# Supplementary Note: Side-Chain Replacements in a Minibinder Against a Putative HNHc Nuclease

The target was a putative HNHc nuclease from Eubacteriales; the sequence shown may be only one domain of it. The site addressed here is mostly helical and chemically mixed. Tyrosines, a phenylalanine and aliphatic side chains offer broad greasy surface, but acidic and basic groups are set among them. A binder must therefore cover the hydrophobic area while answering each charge with a suitable partner. The structures and the changes in binding described below were all computed, not measured; they are plausible expectations from a structural model that no experiment has tested.

Target sequence: MHEYAEIKGYRELENGTELKVFVPKDIREYLKKYQKGGKVESELRLDDPRYISSRQRKAIYATVNDISDWYGEVPEYLKELLKAYYMIEQDRKYFSLSNCSMTEARMFIDYLLEFALKHDVALSESGLERTDNIDRYLWMCLKHRKCCICGAKGELHHIDTIGMGNDRRTLDDSKHRKISLCRTHHTEAHTIGVDSFNAKYKVKGIVYKEGEIDGRLD

Starting binder, 69 residues: MALFPEIFFELFMSSKNYEYFPSEKFVELLKKSKDELKKDSDLDDDEIMMAEMRQMREAYREAIAEAKK

A model of the two together, with the target as the first chain:
């Protein structure tokens, strides 16, 4: 279920922020149905009311141009086609790239980059350079088994264990940082060391809940 | 598919009249087409999207070839 809501207040806690939220619809049946131990898990998206930035617009147009080269249609036409599919799949209202919010632009960038990952669209510039949400992009690379550096077929690696050899059976996968790398970039990470590799490419491993993404690729 | 000729017309007319691309109607037609393809199919959303894109490309090529006669 997706609903718009108003944050009416907040309180700082030691390890987080507590929010008071108003939903202008009756959602009591949903809350009763999906509660677990008196809690309902949800995803919160905070709107950024500022207009789309020039960086975001450039990332969108560059990615649309790459998809256009791959697909073989005029970029302006393909842009509107991909916007339409994005709006349908994400239940979004019509928007214009000339004046949409930063949040809308970020979500559309994520959609375009995931499309490129799913279909092996060659990007003229790394998705790392285009993403406005590095954690989401790295997660999409893990989800689709694509190298986050170059977009080639990737494998899941536990970045904290690079160089530890074959004794990995005792690791708690849900608590270790994970990254998707092709063989070439995995080898580079071994050669120059993880800290140097992460600094060179401006990447990191991410932690995610087990079951959100398949285990290691063979 | 019953909605395909309407989708094709919107794409074709929109590509010839770039400034007046009617995105809201286009989105509505694509949603109807997706709903029709899902009716008796176990295709996922991505498979439906790629099938629709392929059909639109073929129809566009056919329209261009017809216009050259």
């Amino acid at each position: 279920m997706h609903e718009y809501a108003e944050i009416k207040g907040y309180r700082e806690l030691e390890n987080g922020t507590e929010l008071k939220v108003f939903v202008p619809k009756d959602i009591r049946e949903y809350l009763k149905k999906y509660q677990k131990g008196g809690k309902v898990e949800s995803e919160l998206r905070l709107d950024d009311p500022r207009y789309i930035s020039s960086r975001q617009r450039k990332a969108i147009y560059a990615t649309v141009n790459d998809i256009s080269d791959w697909y073989g249609e005029v970029p302006e036409y393909l842009k509107e086609l991909l916007k339409a599919y994005y709006m349908i799949e994400q239940d979004r209202k019509y928007f214009s790239l000339s004046n949409c919010s930063m949040t809308e632009a970020r979500m559309f960038i994520d959609y375009l980059l995931e499309f490129a990952l799913k279909h092996d669209v060659a990007l003229s510039e790394s998705g790392l350079e285009r993403t406005d949400n590095i954690d989401r992009y790295l997660w999409m690379c893990l989800k689709h088994r694509k190298c986050c550096i170059c977009g080639a077929k990737g494998e899941l690696h536990h970045i904290d264990t690079i160089g530890m050899g074959n004794d990995r059976r005792t690791l708690d996968d849900s608590k270790h940082r994970k990254i998707s790398l092709c063989r070439t970039h995995h080898t580079e990470a071994h050669t120059i060391g993880v800290d140097s590799f992460n600094a060179k490419y401006k990447v990191k491993g991410i932690v995610y809940k087990e079951g959100e993404i398949d285990g290691r690729l063979d | 598919m019953a909605l395909f000729p309407e989708i094709f017309f919107e794409l074709f007319m929109s590509s010839k009249n770039y400034e007046y691309f009617p995105s809201e109607k286009f989105v509505e037609l694509l949603k109807k087409s997706k709903d029709e393809l899902k009716k008796d199919s176990d295709l996922d959303d991505d498979e439906i999207m790629m099938a629709e894109m392929r059909q639109m490309r073929e129809a566009y090529r056919e329209a261009i070839a017809e216009a050259k006669k």

In the starting model, three binder helices met the target. Met53, on helix 3, lay among target residues Tyr71, Leu81, Tyr85 and Phe115. Around it, binder Arg57 hydrogen-bonded to the backbone of target Tyr71, and binder Asp46 formed a salt bridge with target Lys118. Helix 2 supplied Phe26, Val27 and Leu30 against target Ala84, Tyr85 and Ile88. Below, "the parent" is the best design so far, and each variant is compared with it.

## 1. R54P with M56K

Both replacements fell on binder helix 3. Arg54 had only grazed target Tyr71, whereas Met56 rested against target Leu81. With R54P and M56K, the affinity of the binder for the target was predicted to fall, and the parent was kept. The model gave no reliable placement, so new contacts cannot be described. Proline is a poor fit within a helix, and lysine would put a charge beside a leucine; either could have contributed.

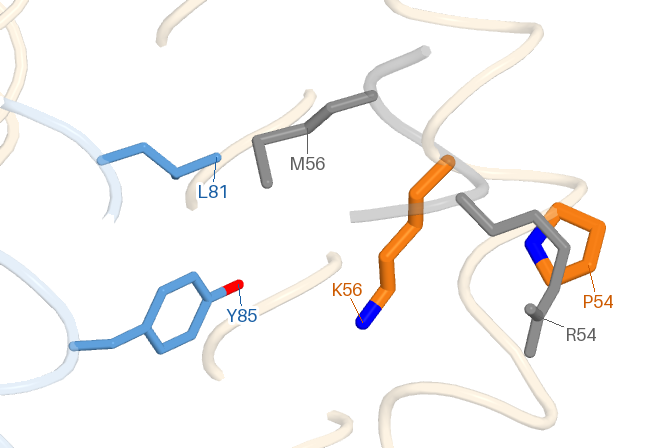
Close-up of M56K and R54P laid onto the earlier design's pose, with old side chains in gray, new ones in orange, and target Leu81 and Tyr85 in blue. Dashes in these pictures mark polar contacts in a single prediction; the text counts only contacts that most of the models share.

## 2. E52K with Y60T

These helix 3 positions lie on either side of Met53. Binder Glu52 hydrogen-bonded to target Tyr85 and lay against it; binder Tyr60 covered target Glu73. Binding of the binder after E52K and Y60T was predicted to be worse than that of the parent, which remained in place. No trustworthy pose emerged to show what the new residues did. A likely factor is the loss of side-chain surface at position 60, though the charge reversal at 52 was not tested separately.

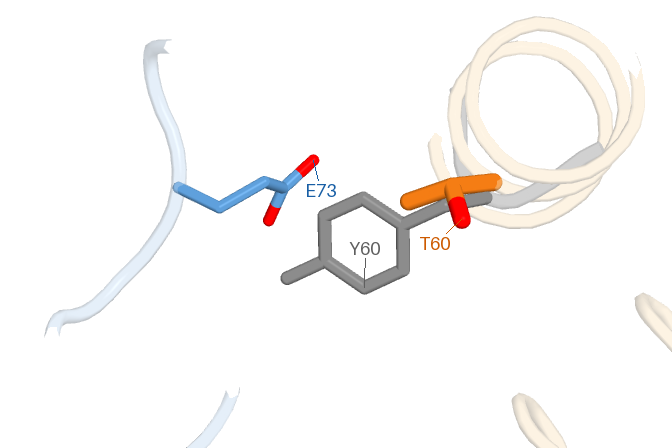
Close-up of Y60T laid onto the earlier design's pose, with target Glu73.

## 3. E24P with F26S

Here helix 2 was altered. Binder Glu24 contacted target Tyr94, and binder Phe26 contacted target Ala84. The affinity flag for E24P with F26S pointed down in the prediction, and neither replacement was retained. The interface could not be modelled with confidence. Serine is small and polar, so it probably could not replace the hydrophobic surface of phenylalanine; proline may also have disturbed the helix.

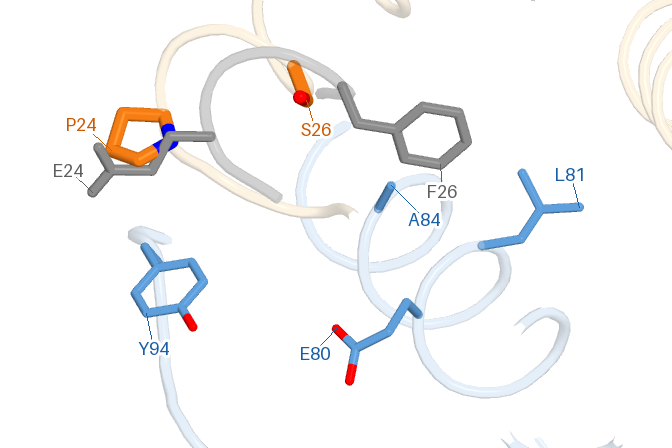
Close-up of F26S and E24P, with target Glu80, Leu81, Ala84 and Tyr94.

## 4. L11I with Y18F

Both residues belong to helix 1. Binder Leu11 touched target Tyr77, and binder Tyr18 lay against target Glu76. The variant carrying L11I and Y18F, modelled in complex with the target, was seemingly no different as a binder, and the parent stayed as it was. Ile11 kept no steady contact with the target, and Phe18 made only marginal contact with Glu76. The original contacts at these two positions therefore appeared to contribute little, at least when changed together.

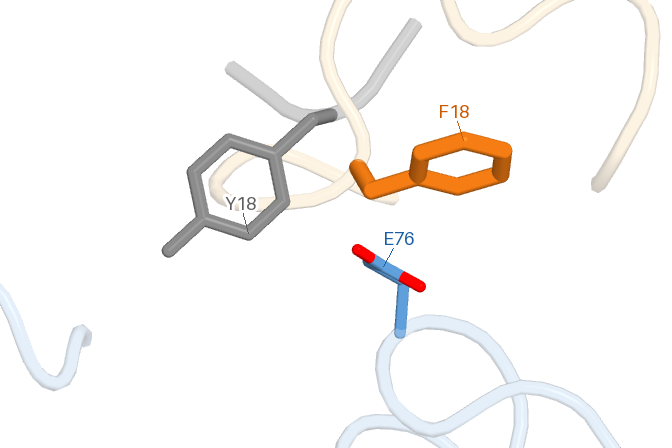
Close-up of Y18F, with the old binder laid onto the new pose and target Glu76 shown.

## 5. K31F with M50L

Binder Lys31, on helix 2, was at the fringe of target Ile88. Binder Met50, on helix 3, sat against target Phe115 and His119. Modeling suggested that, upon K31F and M50L, the binder lost affinity for the target; the parent was not replaced. The predicted complex was too uncertain to assign new contacts. Both replacements are hydrophobic, so lost greasiness is not an obvious cause, and the contacts leave the result unexplained.

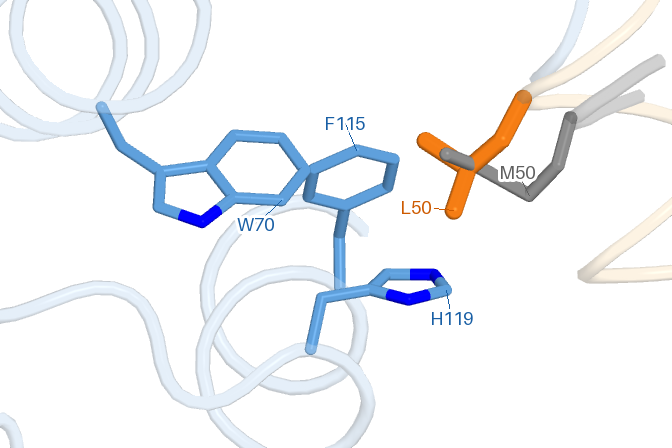
Close-up of M50L, with target Trp70, Phe115 and His119.

## 6. F21H with R57Y

Binder Phe21, in the loop between helices 1 and 2, lay over target Glu80. On helix 3, the side chain of binder Arg57 hydrogen-bonded to the backbone of target Tyr71 and covered its ring. With F21H and R57Y, the affinity of the binder for the target was predicted to fall, so both positions reverted. The new side chains could not be placed dependably. Tyrosine lacks arginine's positive charge, a plausible disadvantage near acidic Glu73, but the effect of F21H was not separated.

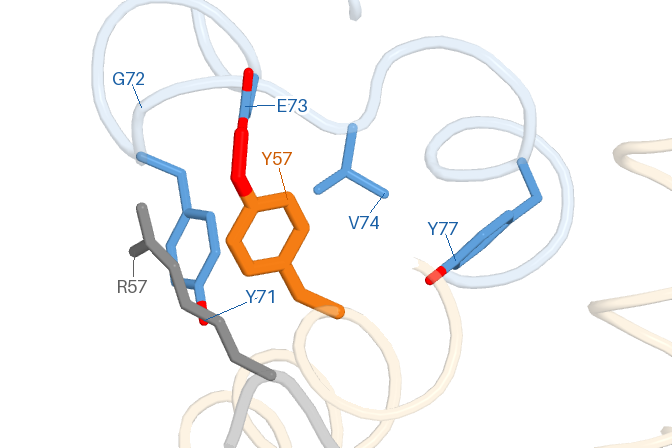
Close-up of R57Y, with target Tyr71, Gly72, Glu73, Val74 and Tyr77.

## 7. Y18F with Y60R

Y18F was tried again on helix 1, now alongside a replacement near the end of helix 3. Binder Tyr18 contacted target Glu76, and binder Tyr60 contacted target Glu73. Binding of the binder after Y18F and Y60R was predicted to be far better than that of the parent, and both replacements were carried forward. Arg60 formed a salt bridge with target Glu73 and also lay against target Tyr77, while Phe18 held no steady contact. Binder Asp46 lost its hydrogen bond to target His119 but gained packing against Lys118. The new charge pairing at position 60 is the likeliest source of the gain, especially as Y18F had accompanied no change in the earlier pair; Y60R was not tested alone.

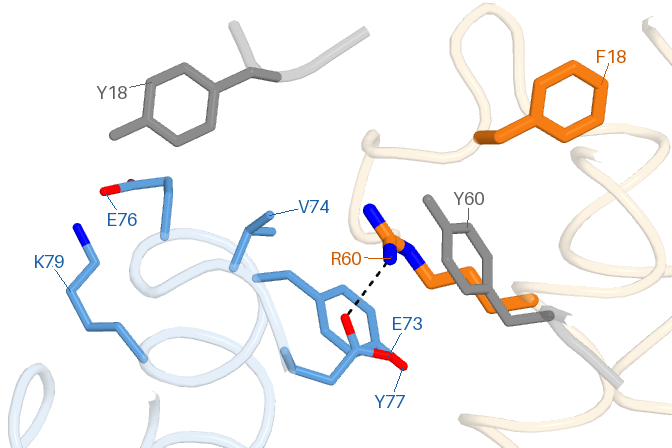
Close-up of Y60R and Y18F, with target Glu73, Val74, Glu76, Tyr77 and Lys79.

## 8. S15A with S23K

Binder Ser15, on helix 1, had no lasting contact with the target. Binder Ser23, at the start of helix 2, touched target Tyr94. The affinity flag for S15A with S23K pointed up in the prediction, and the pair became part of the parent. Lys23 kept the Tyr94 contact and added one with target Glu80, where its positive charge was probably favorable. Ala15 only skimmed target Tyr77. Elsewhere, binder Phe18 now rested on target Tyr77 and Glu80, and the backbone of binder Met49 hydrogen-bonded to target Tyr85. Some peripheral contacts were lost, including that of binder Lys34 with Tyr85. The two replacements were not separated.

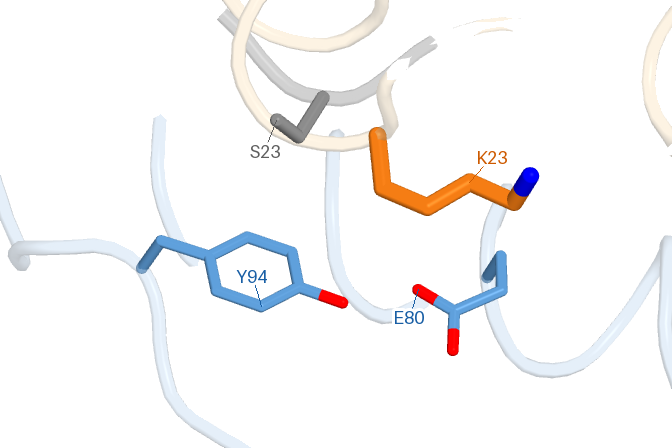
Close-up of S23K, with target Glu80 and Tyr94.

## 9. M53Q with R57F

Two central helix 3 residues changed. Binder Met53 filled the space among target Tyr71, Leu81, Tyr85 and Phe115, and its backbone hydrogen-bonded to Tyr71. Binder Arg57 contacted target Tyr71 and Glu73 and hydrogen-bonded to the Tyr71 backbone. The variant carrying M53Q and R57F, modelled in complex with the target, was seemingly a far weaker binder, and the parent was retained. The model did not settle on a dependable interface. Glutamine placed polarity in a greasy setting while phenylalanine removed a positive charge, so both changes plausibly worked against binding.

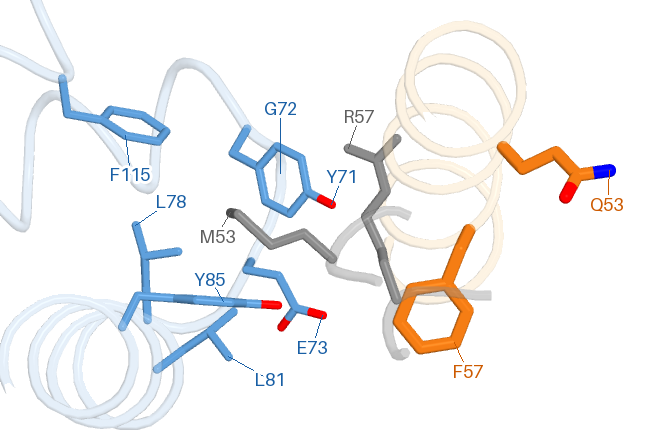
Close-up of M53Q and R57F laid onto the earlier design's pose, with target Tyr71, Gly72, Glu73, Leu78, Leu81, Tyr85 and Phe115.

## 10. K31T with M53F

Binder Lys31, on helix 2, now rested against target Ile88; binder Met53 held the same central position on helix 3. Modeling suggested that, upon K31T and M53F, the binder lost much of its affinity for the target, and neither replacement was kept. Phe53 preserved the earlier contacts and added target Leu78 and Leu82, but the whole pose shifted. Thr31 lost steady contact, binder Lys23 and Glu24 left target Tyr94, and binder Val27 left Ala84. The larger aromatic side chain may have fitted locally at the expense of helix 2.

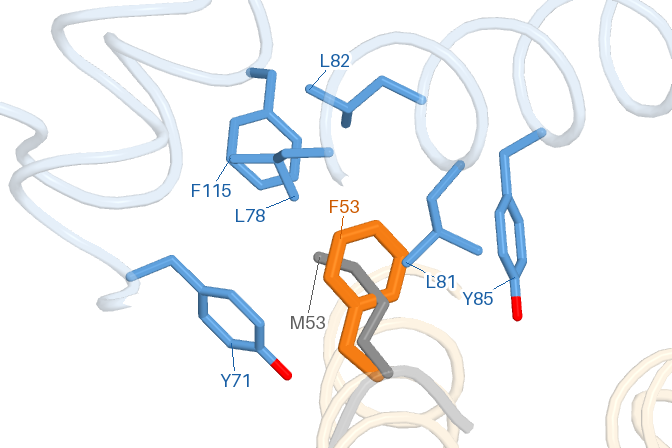
Close-up of M53F, with target Tyr71, Leu78, Leu81, Leu82, Tyr85 and Phe115.

## 11. K23N with R57E

Binder Lys23 contacted target Glu80 and Tyr94 from helix 2, and binder Arg57 contacted target Tyr71 and Glu73 from helix 3. With K23N and R57E, the affinity of the binder for the target was predicted to fall sharply; the parent stood. Asn23 merely brushed Tyr94. Glu57 still lay against Tyr71 but lost the hydrogen bond to its backbone and brought a negative charge close to Glu73. That like-charge repulsion is a probable contributor, alongside the lost contact between binder position 23 and Glu80.

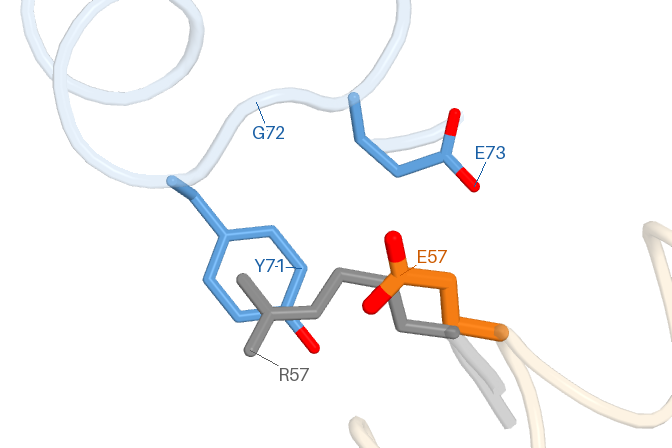
Close-up of R57E, with target Tyr71, Gly72 and Glu73.

## 12. F18L with K31L

Binder Phe18, on helix 1, covered target Tyr77 and Glu80, while binder Lys31, on helix 2, lay against target Ile88. Binding of the binder after F18L and K31L was predicted to be far worse than that of the parent, which was left unchanged. The new arrangement was not resolved with confidence. Leucine lacks the aromatic ring that phenylalanine offered to Tyr77, a possible part of the loss, but the size of the effect remains unexplained.

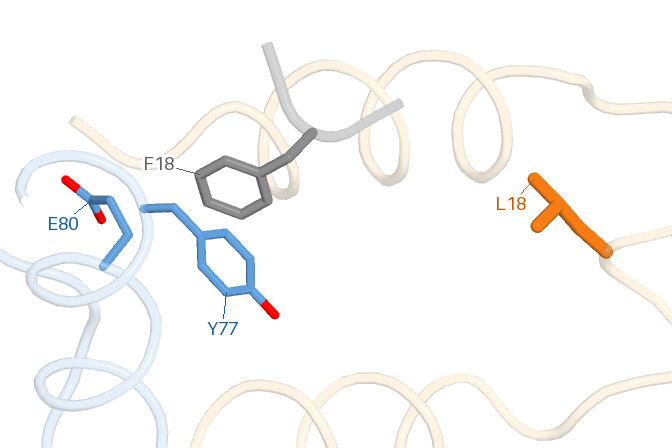
Close-up of F18L laid onto the earlier design's pose, with target Tyr77 and Glu80.

## 13. E24W with R57Y

Binder Glu24, on helix 2, met target Tyr94. On helix 3, binder Arg57 was again exchanged for tyrosine, giving up its contacts with target Tyr71 and Glu73. The affinity flag for E24W with R57Y pointed strongly down in the prediction, and both original residues were kept. No firm structural account was available. Loss of the positive charge near Glu73 is one plausible cause; the bulk of Trp24 may be another.

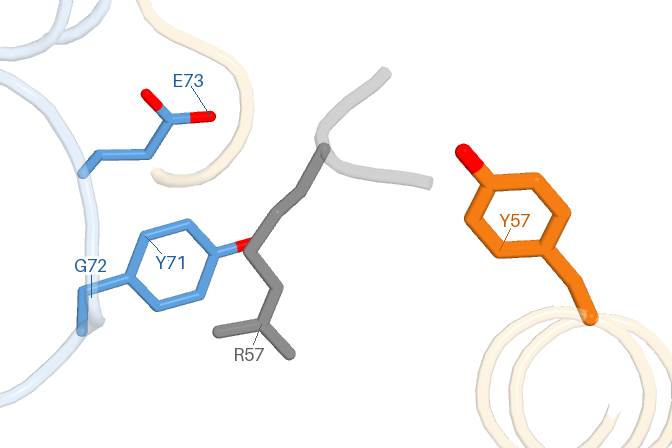
Close-up of R57Y laid onto the earlier design's pose, with target Tyr71, Gly72 and Glu73.

## 14. D46Y with M56Y

These replacements fell at two separate points on helix 3. Binder Asp46 formed a salt bridge with target Lys118, and binder Met56 lay against target Leu81. The variant carrying D46Y and M56Y, modelled in complex with the target, was seemingly a far weaker binder, and the parent was maintained. The predicted pose was not reliable enough to read. Tyrosine cannot supply aspartate's negative charge to Lys118, which probably mattered, although M56Y may have added to the loss.

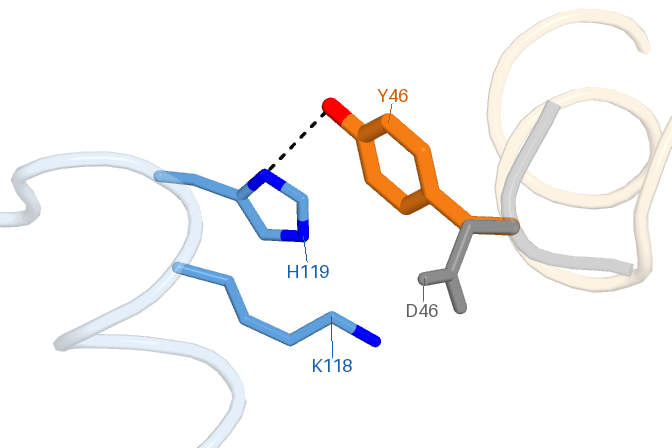
Close-up of D46Y, with target Lys118 and His119.

## 15. K34H with Q55A

Binder Lys34, near the end of helix 2, made only slight contact with target Ile88 and Glu89. Binder Gln55, on helix 3, had no steady target contact. Modeling suggested that, upon K34H and Q55A, the binder gained affinity for the target, and both replacements entered the parent. His34 touched target Tyr85 and Ile88 only lightly, and Ala55 remained without steady contact. Binder Glu52 gained packing against Tyr85, while binder Phe26 lost its contact with Ala84. These small exchanges do not clearly explain the improvement.

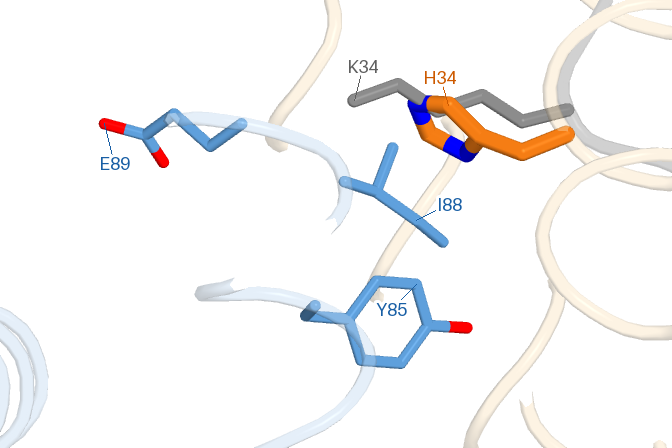
Close-up of K34H, with target Tyr85, Ile88 and Glu89.

## 16. L30Y with M56I

Binder Leu30, on helix 2, contacted target Tyr85 and Ile88; binder Met56, on helix 3, contacted target Leu81. With L30Y and M56I, the affinity of the binder for the target was predicted to fall sharply, and the parent was preserved. Tyr30 kept both contacts, but Ile56 exchanged Leu81 for target Tyr77. Binder Val27 also left Tyr94, and binder Arg57 lost its packing against Glu73. A new salt bridge between binder Lys23 and target Glu80 evidently did not compensate. The disturbed surroundings may have outweighed the retained contacts.

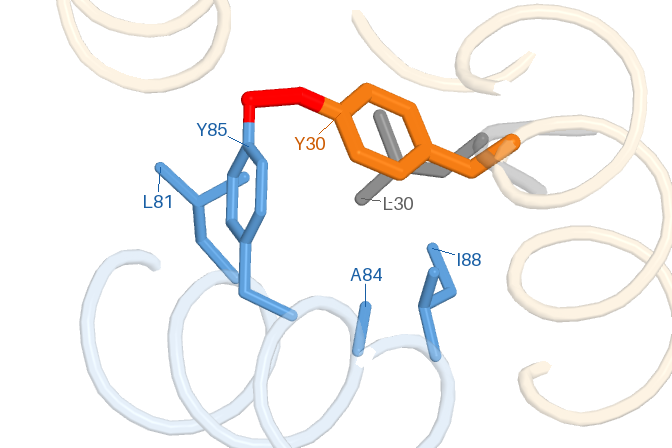
Close-up of L30Y, with target Leu81, Ala84, Tyr85 and Ile88.

## 17. V27S with R57E

Binder Val27, on helix 2, rested against target Ala84 and Tyr94. Binder Arg57, on helix 3, bonded to the backbone of target Tyr71 and contacted Glu73. Binding of the binder after V27S and R57E was predicted to be far worse than that of the parent, so neither change persisted. Ser27 made only faint contacts with target Ala84, Met87 and Tyr94. Glu57 lost the Tyr71 contacts and sat near like-charged Glu73. Reduced hydrophobic contact and charge repulsion together offer a reasonable explanation.

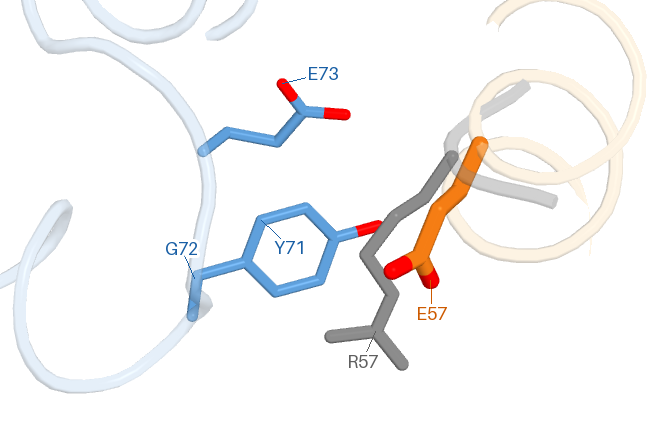
Close-up of R57E, with target Tyr71, Gly72 and Glu73.

## 18. R54K with R57D

Both replacements were on helix 3. The backbone of binder Arg54 hydrogen-bonded to target Tyr71, and the side chain of binder Arg57 bonded to the Tyr71 backbone while contacting Glu73. The affinity flag for R54K with R57D pointed strongly down in the prediction, and the parent was again retained. Lys54 kept only slight contact with Tyr71. Asp57 hydrogen-bonded to target Tyr71 and Tyr77 but placed its negative charge near Glu73. Binder Arg61 gained a salt bridge with Glu73, yet binder Met53 lost contact with Phe115. Repulsion at position 57 probably offset the new polar contacts.

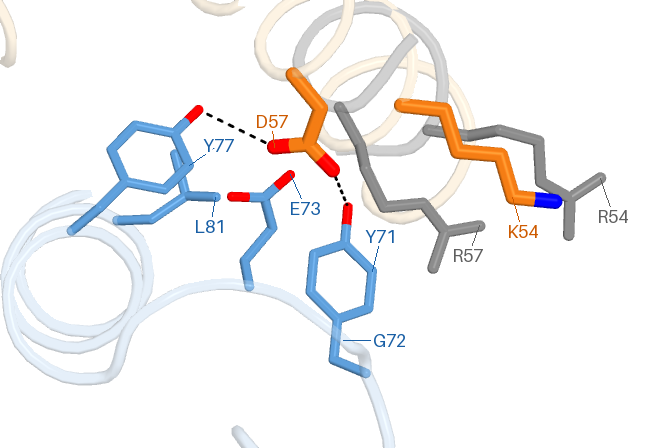
Close-up of R57D and R54K, with target Tyr71, Gly72, Glu73, Tyr77 and Leu81.

## The final design

The best design overall was the parent established by K34H and Q55A. It also carried Y18F, Y60R, S15A and S23K, and was predicted to bind far better than the starting binder.

Final binder sequence: MALFPEIFFELFMSAKNFEYFPKEKFVELLKKSHDELKKDSDLDDDEIMMAEMRAMREARREAIAEAKK

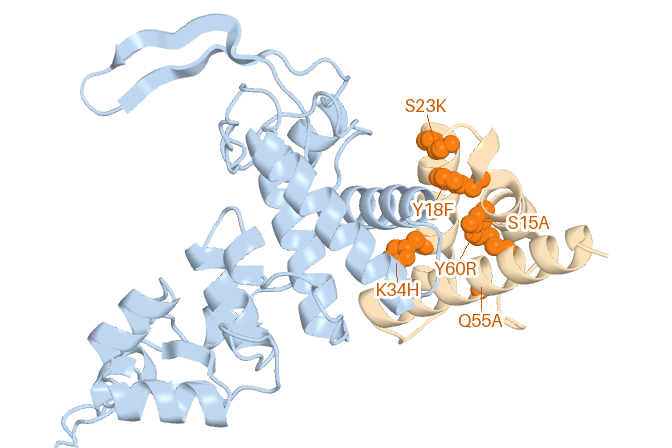
The whole final complex, with the target in pale blue, the binder in pale orange, and side chains that differ from the start as orange spheres.

## What this target wants from a binder

The predictions favored a binder whose helix 3 joins a hydrophobic center to charged flanks. At binder position 53, methionine suited the surface formed by target Tyr71, Leu81, Tyr85 and Phe115; neither polar glutamine nor bulkier phenylalanine was favored in the pairs tested. Position 56 likewise favored methionine against Leu81 over lysine, tyrosine or isoleucine, though no replacement there was tested alone.

Charge matching was the clearest theme. Near target Glu73, the predictions favored arginine at binder positions 57 and 60. Tyrosine, phenylalanine, glutamate and aspartate at position 57 all appeared in weaker variants, and acidic residues there are best avoided. Lysine at position 23 suited the area around Glu80 and Tyr94, while aspartate at 46 suited Lys118.

On helix 2, the predictions favored keeping the hydrophobic residues Phe26, Val27 and Leu30 along target Leu81, Ala84, Tyr85, Ile88 and Tyr94. Small polar replacements at 26 and 27 accompanied losses. Lys31 was also best left alone: phenylalanine, threonine and leucine all appeared in weaker pairs, for reasons the contacts did not settle. On helix 1, phenylalanine at 18 was acceptable and later contacted Tyr77 and Glu80.

Because replacements were made in pairs, these preferences remain provisional for individual positions. An added contact was also no guarantee of a better prediction: M53F gained local contacts while the wider interface deteriorated. The predictions therefore favor preserving the central fit first, then matching the charges at its edges.